Scientist: The target is a YhcH/YjgK/YiaL family protein from a Candidatus Melainabacteria bacterium: MIKNSLKYTKNYYNLSDKIKLALKYLEQNDLKERENGRYDILGDDIYINIQDYTSKPETQGKWEAHRKYIDIQFMIKGSERIGVGEIDNYQKSEAYDEEKDLEFLNTTNDKHQFINMNENDFIILYPQDVHMPQIAMDTPSYVKKAVVKISI

The starting minibinder is: QNIQEVEKIIKELKKAIDIVEKQKKEVYKKMKQSGGEDKKIYKKIAQDLLEIILLLFKEAKKEKKKLKKLKQ

Computed backbone of the complex, before any changes:
Amino acid sequence: MIKNSLKYTKNYYNLSDKIKLALKYLEQNDLKERENGRYDILGDDIYINIQDYTSKPETQGKWEAHRKYIDIQFMIKGSERIGVGEIDNYQKSEAYDEEKDLEFLNTTNDKHQFINMNENDFIILYPQDVHMPQIAMDTPSYVKKAVVKISI
Amino acid sequence: QNIQEVEKIIKELKKAIDIVEKQKKEVYKKMKQSGGEDKKIYKKIAQDLLEIILLLFKEAKKEKKKLKKLKQ
């Protein structure tokens, strides 16, 4: 997992060409007024979901992972915490959904951390990075977030 | 530069983005229908067209900042 601010995206251009292009997209577009929905950046290889929601208590969070795509989650407005753990410390709770590229997991221990995500922060989540997104910093609050999906 | 000149540049950048976006979508479609070396070539072209779009976004962002200052 890699977490940083939009100010430092250039430090991560060498990870892959698709990650570089996705980070440049976030740099060059003001997403504050972007309507919710999916936008294709490079067909199915790079696309972006714009969404908003009210953050939730940790007790209502779900651990999830993706197998076919890397996530870059970017905070457009508001703040949240994202729980992150290593997949070997988790057990699948439901069958993998091939159409959504999604599986839910239960932790087997407390080997995870919560990462503070403020406005203009991004986090890169690989398939091994099991994550619990949308968690309130303190009390539930409004969040607008971009999730860039990058095919492996 | 004045407001009208900057507004014209922004409009032309939006037109250019639309044209290159259509080209990128066509090339990406050809890539999905291809195999072997042809697929690799179309993939590179589609990525290069996206790189051009990103440069146009960067330029449009600079002109929008200019416009905001001129309207203050």
């Amino acid at each position: 997992m890699i977490k940083n601010s939009l100010k430092y995206t250039k430090n991560y251009y060498n990870l892959s060409d698709k990650i570089k292009l996705a980070l440049k997209y976030l740099e060059q577009n003001d997403l504050k007024e972007r309507e919710n929905g999916r936008y294709d950046i490079l067909g199915d290889d790079i696309y972006i979901n714009i969404q908003d929601y009210t953050s939730k208590p940790e007790t209502q969070g779900k651990w999830e992972a993706h197998r076919k795509y890397i996530d870059i989650q970017f905070m457009i407005k508001g703040s949240e915490r994202i729980g992150v753990g290593e997949i070997d410390n988790y057990q699948k709770s439901e069958a993998y959904d091939e159409e959504k590229d999604l599986e839910f997991l239960n932790t087997t221990n407390d080997k995870h951390q919560f990462i503070n995500m403020n406005e203009n922060d991004f986090i890169i989540l690989y398939p091994q990075d099991v994550h619990m997104p949308q968690i309130a910093m303190d009390t539930p609050s409004y969040v607008k977030k971009a999730v860039v999906k990058i095919s492996i | 530069q004045n407001i009208q000149e900057v507004e014209k540049i922004i409009k032309e950048l939006k037109k250019a983005i639309d044209i290159v976006e259509k080209q990128k979508k066509e090339v990406y479609k050809k890539m999905k229908q291809s195999g072997g070396e042809d697929k690799k070539i179309y993939k590179k072209i589609a990525q290069d067209l996206l790189e051009i779009i990103l440069l146009l976004f960067k330029e449009a962002k600079k002109e929008k900042k200019k416009l905001k200052k001129l309207k203050q």

All structures and binding changes here are computed predictions, not observations.

What does Lys24→Tyr/Gln47→Asn/Glu51→Asp do to the binder?

Colleague: Predicted affinity decreases sharply. Originally, binder Lys24 hydrogen-bonds to the backbone of target Ile41, Gln47 rests against target Leu21, and Glu51 forms a salt bridge with target Lys24. The variant cannot be placed reliably, and no single substitution can be blamed.

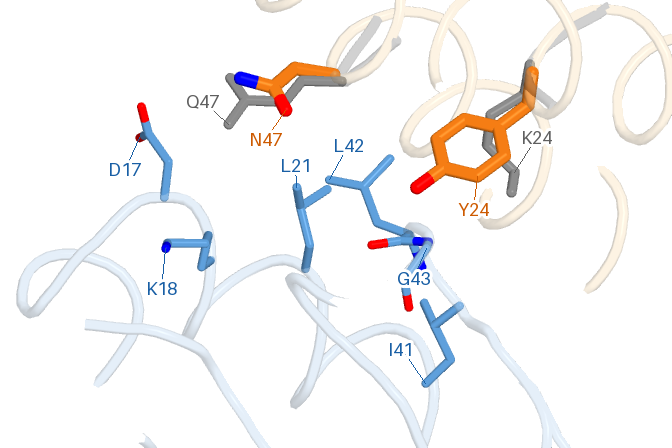
Lys24→Tyr/Gln47→Asn overlaid on the earlier pose near target Leu21, Ile41 and Leu42, with old side chains gray, new ones orange and target residues blue. The close-ups each come from a single predicted structure, whose polar contacts are dashed; a bond that most other predictions lack is treated as absent in the text.

Scientist: What about Lys24→Pro/Ala46→Val/Phe57→Leu?

Colleague: A large predicted loss, with no dependable binding position. Besides removing Lys24, it replaces Ala46, which grazes target Leu42, and Phe57, which lies against target Tyr25 and Asn29. Proline may also disrupt the first helix.

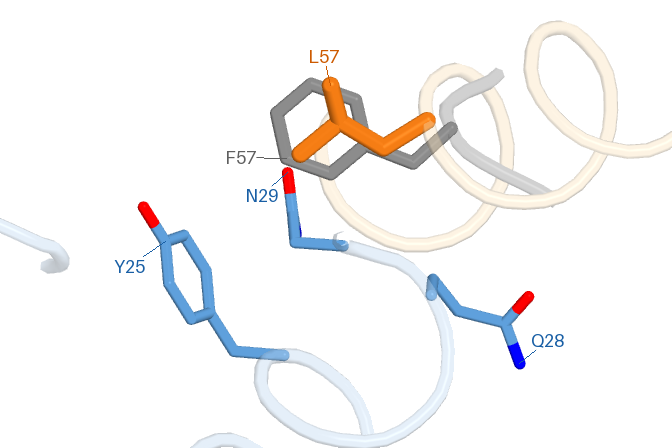
Phe57→Leu overlaid on the earlier pose near target Tyr25, Gln28 and Asn29.

Scientist: And Lys44→Gln?

Colleague: It is far inferior by the score. Neither side chain steadily touches the target. Binder Lys61 loses its packing against target Gln28, but the contacts don't explain so large a drop.

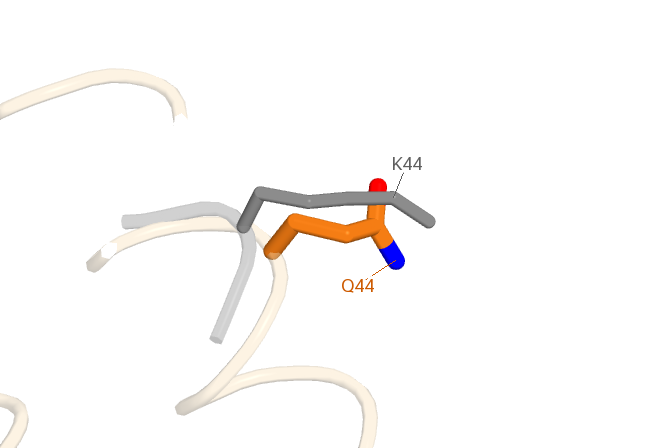
Lys44→Gln, with no target residue close enough to draw.

Scientist: How does Tyr28→Val/Lys58→Arg/Lys61→Asn fare?

Colleague: It is expected to be a much weaker binder, and its placement is uncertain. Tyr28 covers target Leu42 and Gly43 and hydrogen-bonds to target Asp44 and Asp45, while both lysines meet target Gln28. Valine lacks tyrosine's reach and hydroxyl, which may contribute.

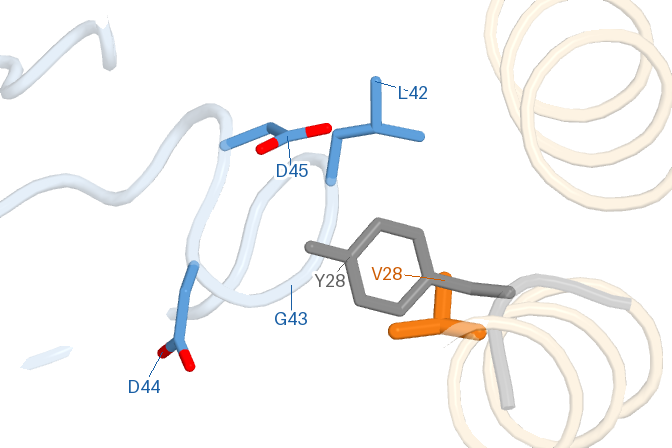
Tyr28→Val beside target Leu42, Gly43, Asp44 and Asp45.

Scientist: What of Leu50→Arg/Leu54→Ile/Lys58→Tyr?

Colleague: That is expected to reduce affinity greatly. Leu50 contacts target Leu21 and Ile41, and Leu54 contacts target Leu21, Lys24 and Tyr25. The new contacts are unresolved, but charged arginine probably suits this oily patch poorly.

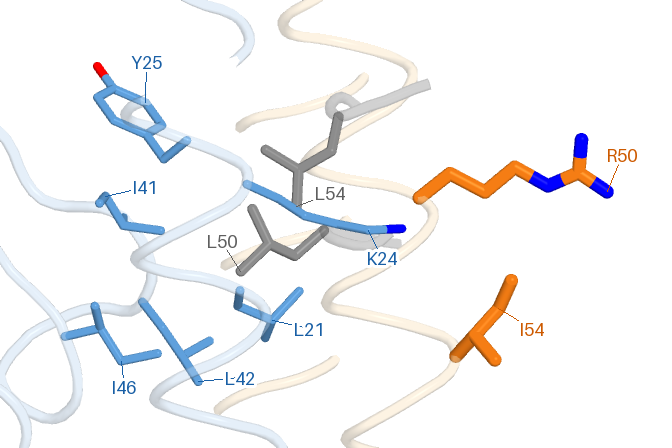
Leu50→Arg/Leu54→Ile near target Leu21, Tyr25 and Ile41.

Scientist: And Gln1→Met/Leu55→Pro/Lys58→Gly?

Colleague: Predicted affinity increases, so all three carry forward. Positions 1 and 55 make no lasting target contact before or after. Where Lys58 leaned on target Gln28, glycine only brushes it, and binder Phe57 now meets that glutamine while binder Lys61 leaves it. Binder Glu51 gains packing against target Leu21 and a salt bridge to target Lys20. The second helix may settle differently, though no substitution can take sole credit.

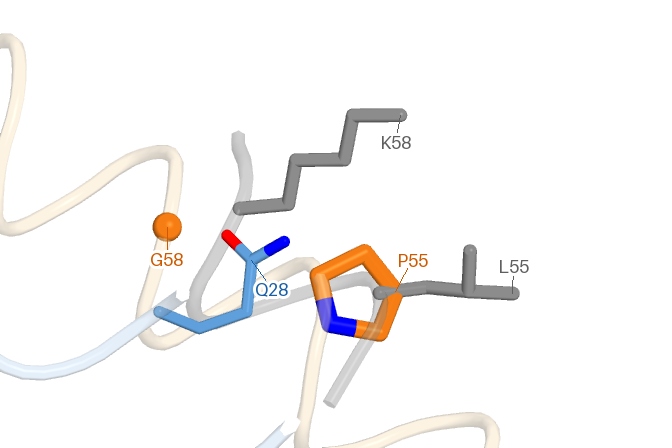
Lys58→Gly/Leu55→Pro with target Gln28.

Scientist: What does Phe57→Leu do alone?

Colleague: It is far inferior by the score to the best design so far, with no trustworthy placement. The ring spans target Tyr25, Gln28 and Asn29, a surface that leucine is probably too small to cover.

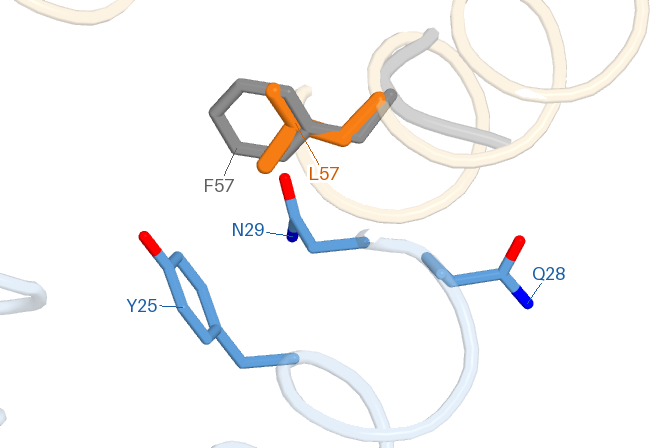
Phe57→Leu overlaid on the earlier pose beside target Tyr25, Gln28 and Asn29.

Scientist: And Gly58→Lys?

Colleague: A large predicted loss. Lysine restores packing against target Gln28, but the binder shifts and its Glu51 loses the salt bridges to target Lys20 and Lys24. This reversal suggests that glycine matters here, perhaps by letting the helix sit close.

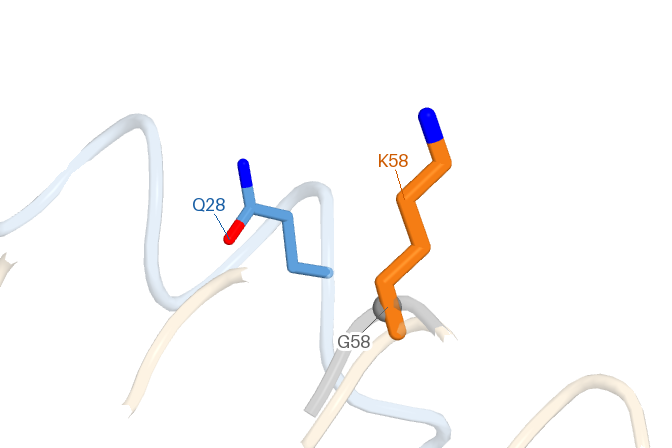
Gly58→Lys beside target Gln28.

Scientist: How about Leu54→Gln?

Colleague: Predicted affinity decreases steeply, and the binding position becomes uncertain. Leu54 nestles against target Lys24 and Tyr25, where a polar amide probably replaces hydrophobic packing poorly.

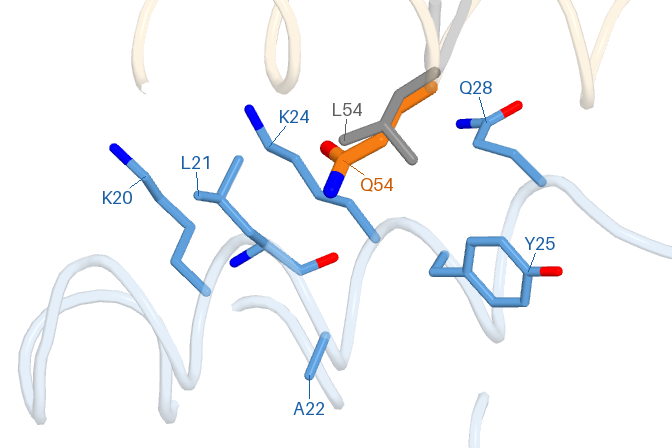
Leu54→Gln overlaid on the earlier pose near target Leu21, Lys24 and Tyr25.

Scientist: What happens with Leu50→Met?

Colleague: It is expected to be a weaker binder. Methionine still meets target Leu21 and Ile41, but binder Gln47 and Glu51 lose contact with that leucine, and the bridge to target Lys20 goes. The longer side chain may disturb its neighbors' fit.

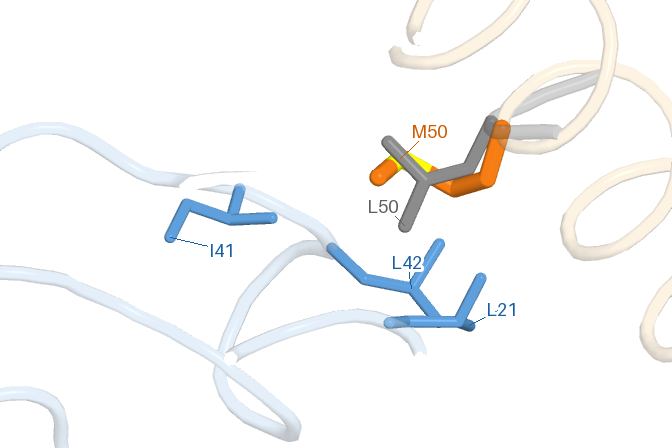
Leu50→Met near target Leu21, Ile41 and Leu42.

Scientist: And Glu37→Lys?

Colleague: That is expected to enhance affinity, and it joins the best design so far. Neither residue holds a steady target contact, so contacts don't explain the gain. Reversing the charge might improve long-range attraction to the target's acidic residues.

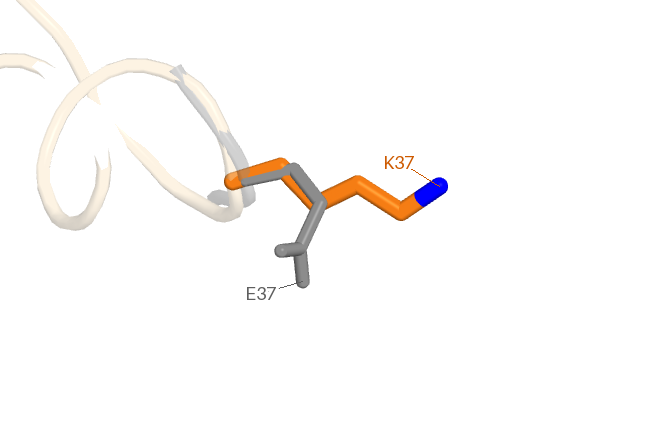
Glu37→Lys, with no target residue close enough to draw.

Scientist: What about Lys32→Met/Leu50→Val/Leu54→Phe?

Colleague: By the score, it is far inferior. Position 32 stays off the interface. Val50 trades target Ile41 for Leu42, and Phe54 trades target Tyr25 for Leu21. Binder Tyr28 loses its hydrogen bond to the backbone of target Asp45, and Glu51 its bridge to target Lys20. Shape seems to matter even among hydrophobic residues.

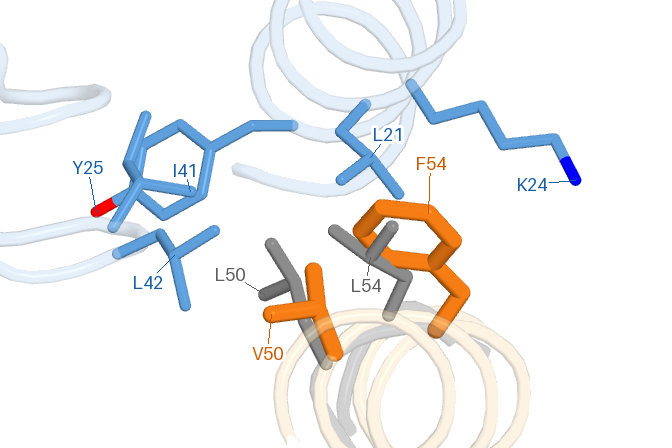
Leu50→Val/Leu54→Phe near target Leu21, Lys24, Tyr25 and Ile41.

Scientist: And Leu50→Phe?

Colleague: A large predicted loss. The ring keeps target Leu21 and Ile41 and adds Tyr25 and Leu42, yet binder Glu51 again loses its bridge to target Lys20. Touching more residues apparently doesn't make up for an altered fit.

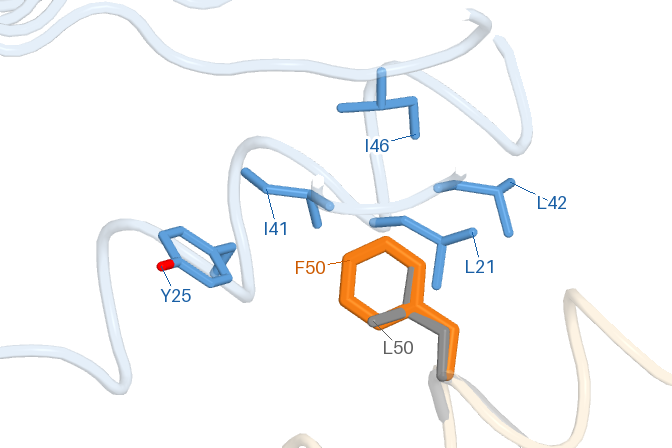
Leu50→Phe among target Leu21, Tyr25, Ile41 and Leu42.

Scientist: How does Glu21→Arg/Lys32→Gln/Lys61→Leu fare?

Colleague: It is expected to be a far weaker binder, with no reliable placement. Glu21 only skims target Asp40, whereas Lys61 hydrogen-bonds to the backbone of target Glu27 and lies along target Asn29 and Asp30. Leucine's side chain cannot make that bond, which is one possible cause.

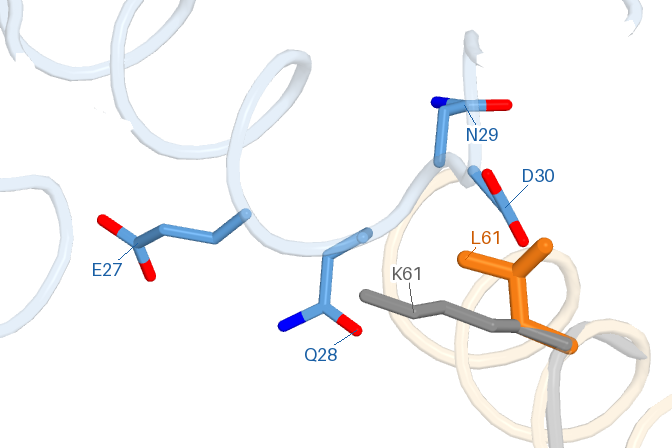
Lys61→Leu overlaid on the earlier pose near target Glu27 through Asp30.

Scientist: What of Tyr28→Trp/Phe57→Val/Gly58→Gln?

Colleague: Predicted affinity decreases greatly, and the new contacts are uncertain. The variant changes the tyrosine that bonds to target Asp44 and Asp45, removes the ring against target Tyr25, and enlarges the glycine whose backbone hydrogen-bonds to that of target Gln28. Any of these could contribute.

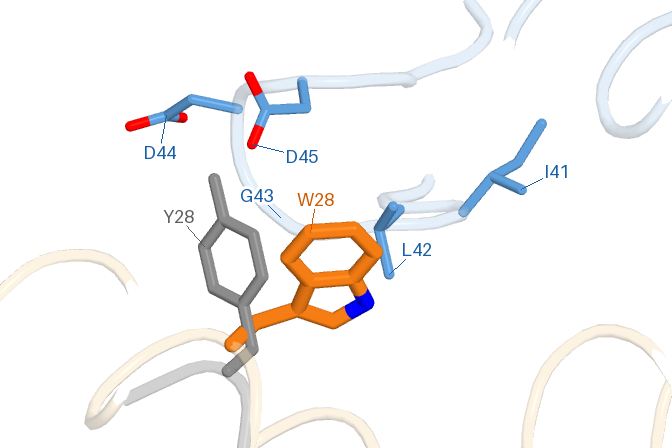
Tyr28→Trp overlaid on the earlier pose near target Ile41 through Asp45.

Scientist: And Val27→Ala?

Colleague: It is expected to reduce affinity sharply, leaving no dependable binding position. Val27 has no persistent target contact, so the interface offers no explanation. It may help support neighboring binder Tyr28.

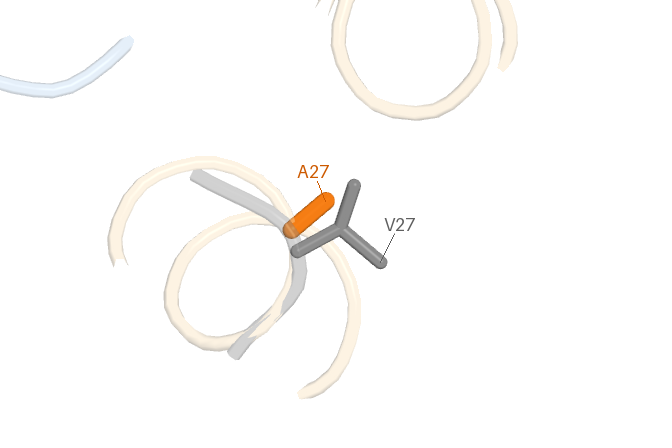
Val27→Ala overlaid on the earlier pose, with no target residue close enough to draw.

Scientist: What does Glu21→Asp/Gln47→His/Phe57→Leu do?

Colleague: It is inferior by the score. Asp21 gives up the faint contact with target Asp40, and His47 keeps target Leu21. Leu57 retains target Tyr25 but loses Gln28 and Asn29, which fits the predicted loss from that substitution alone.

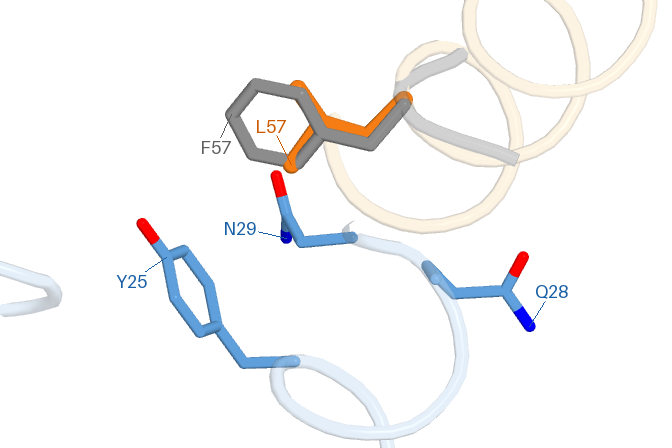
Phe57→Leu beside target Tyr25, Gln28 and Asn29.

Scientist: And Lys32→Glu/Leu50→Glu/Leu54→Ile?

Colleague: A large predicted loss, and the variant cannot be placed with confidence. Glu50 would bring a charge to where leucine meets target Leu21 and Ile41, and isoleucine's branching may fit target Lys24 and Tyr25 less well. The effects can't be separated.

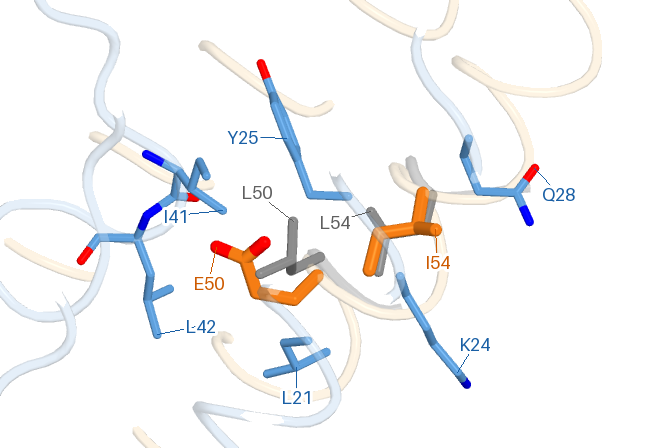
Leu50→Glu/Leu54→Ile overlaid on the earlier pose near target Leu21, Lys24, Tyr25 and Ile41.

Scientist: Which design is best overall?

Colleague: The one carrying Gln1→Met/Glu37→Lys/Leu55→Pro/Lys58→Gly, which has a confidently predicted interface and is expected to be a much stronger binder than the start: MNIQEVEKIIKELKKAIDIVEKQKKEVYKKMKQSGGKDKKIYKKIAQDLLEIILPLFGEAKKEKKKLKKLKQ

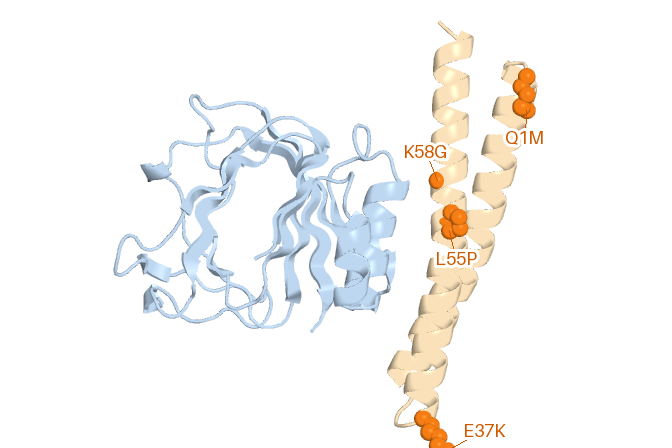
The final complex, with the target pale blue, the binder pale orange and side chains that differ from the start as orange spheres.

Scientist: What does this target want from a binder?

Colleague: The predictions favor leucines at binder positions 50 and 54, against target Leu21, Ile41, Lys24 and Tyr25. They favor phenylalanine at 57, spanning target Tyr25, Gln28 and Asn29, with glycine at 58 close to the target's backbone.

Polar contacts surround that center, although their residues are only changed in combination. Binder Lys24 and Tyr28 hydrogen-bond to the target's Ile41 to Asp45 stretch, Glu51 pairs with target Lys20 and Lys24, and Lys61 reaches the backbone of target Glu27. Outside the interface, binder Val27 and Lys37 are preferred.

The predictions argue against resizing Leu50 or, probably, charging it, and against a polar residue at 54, a smaller one at 57 or lysine at 58. Changes that cost binder Glu51 a salt bridge repeatedly come with lower predicted affinity.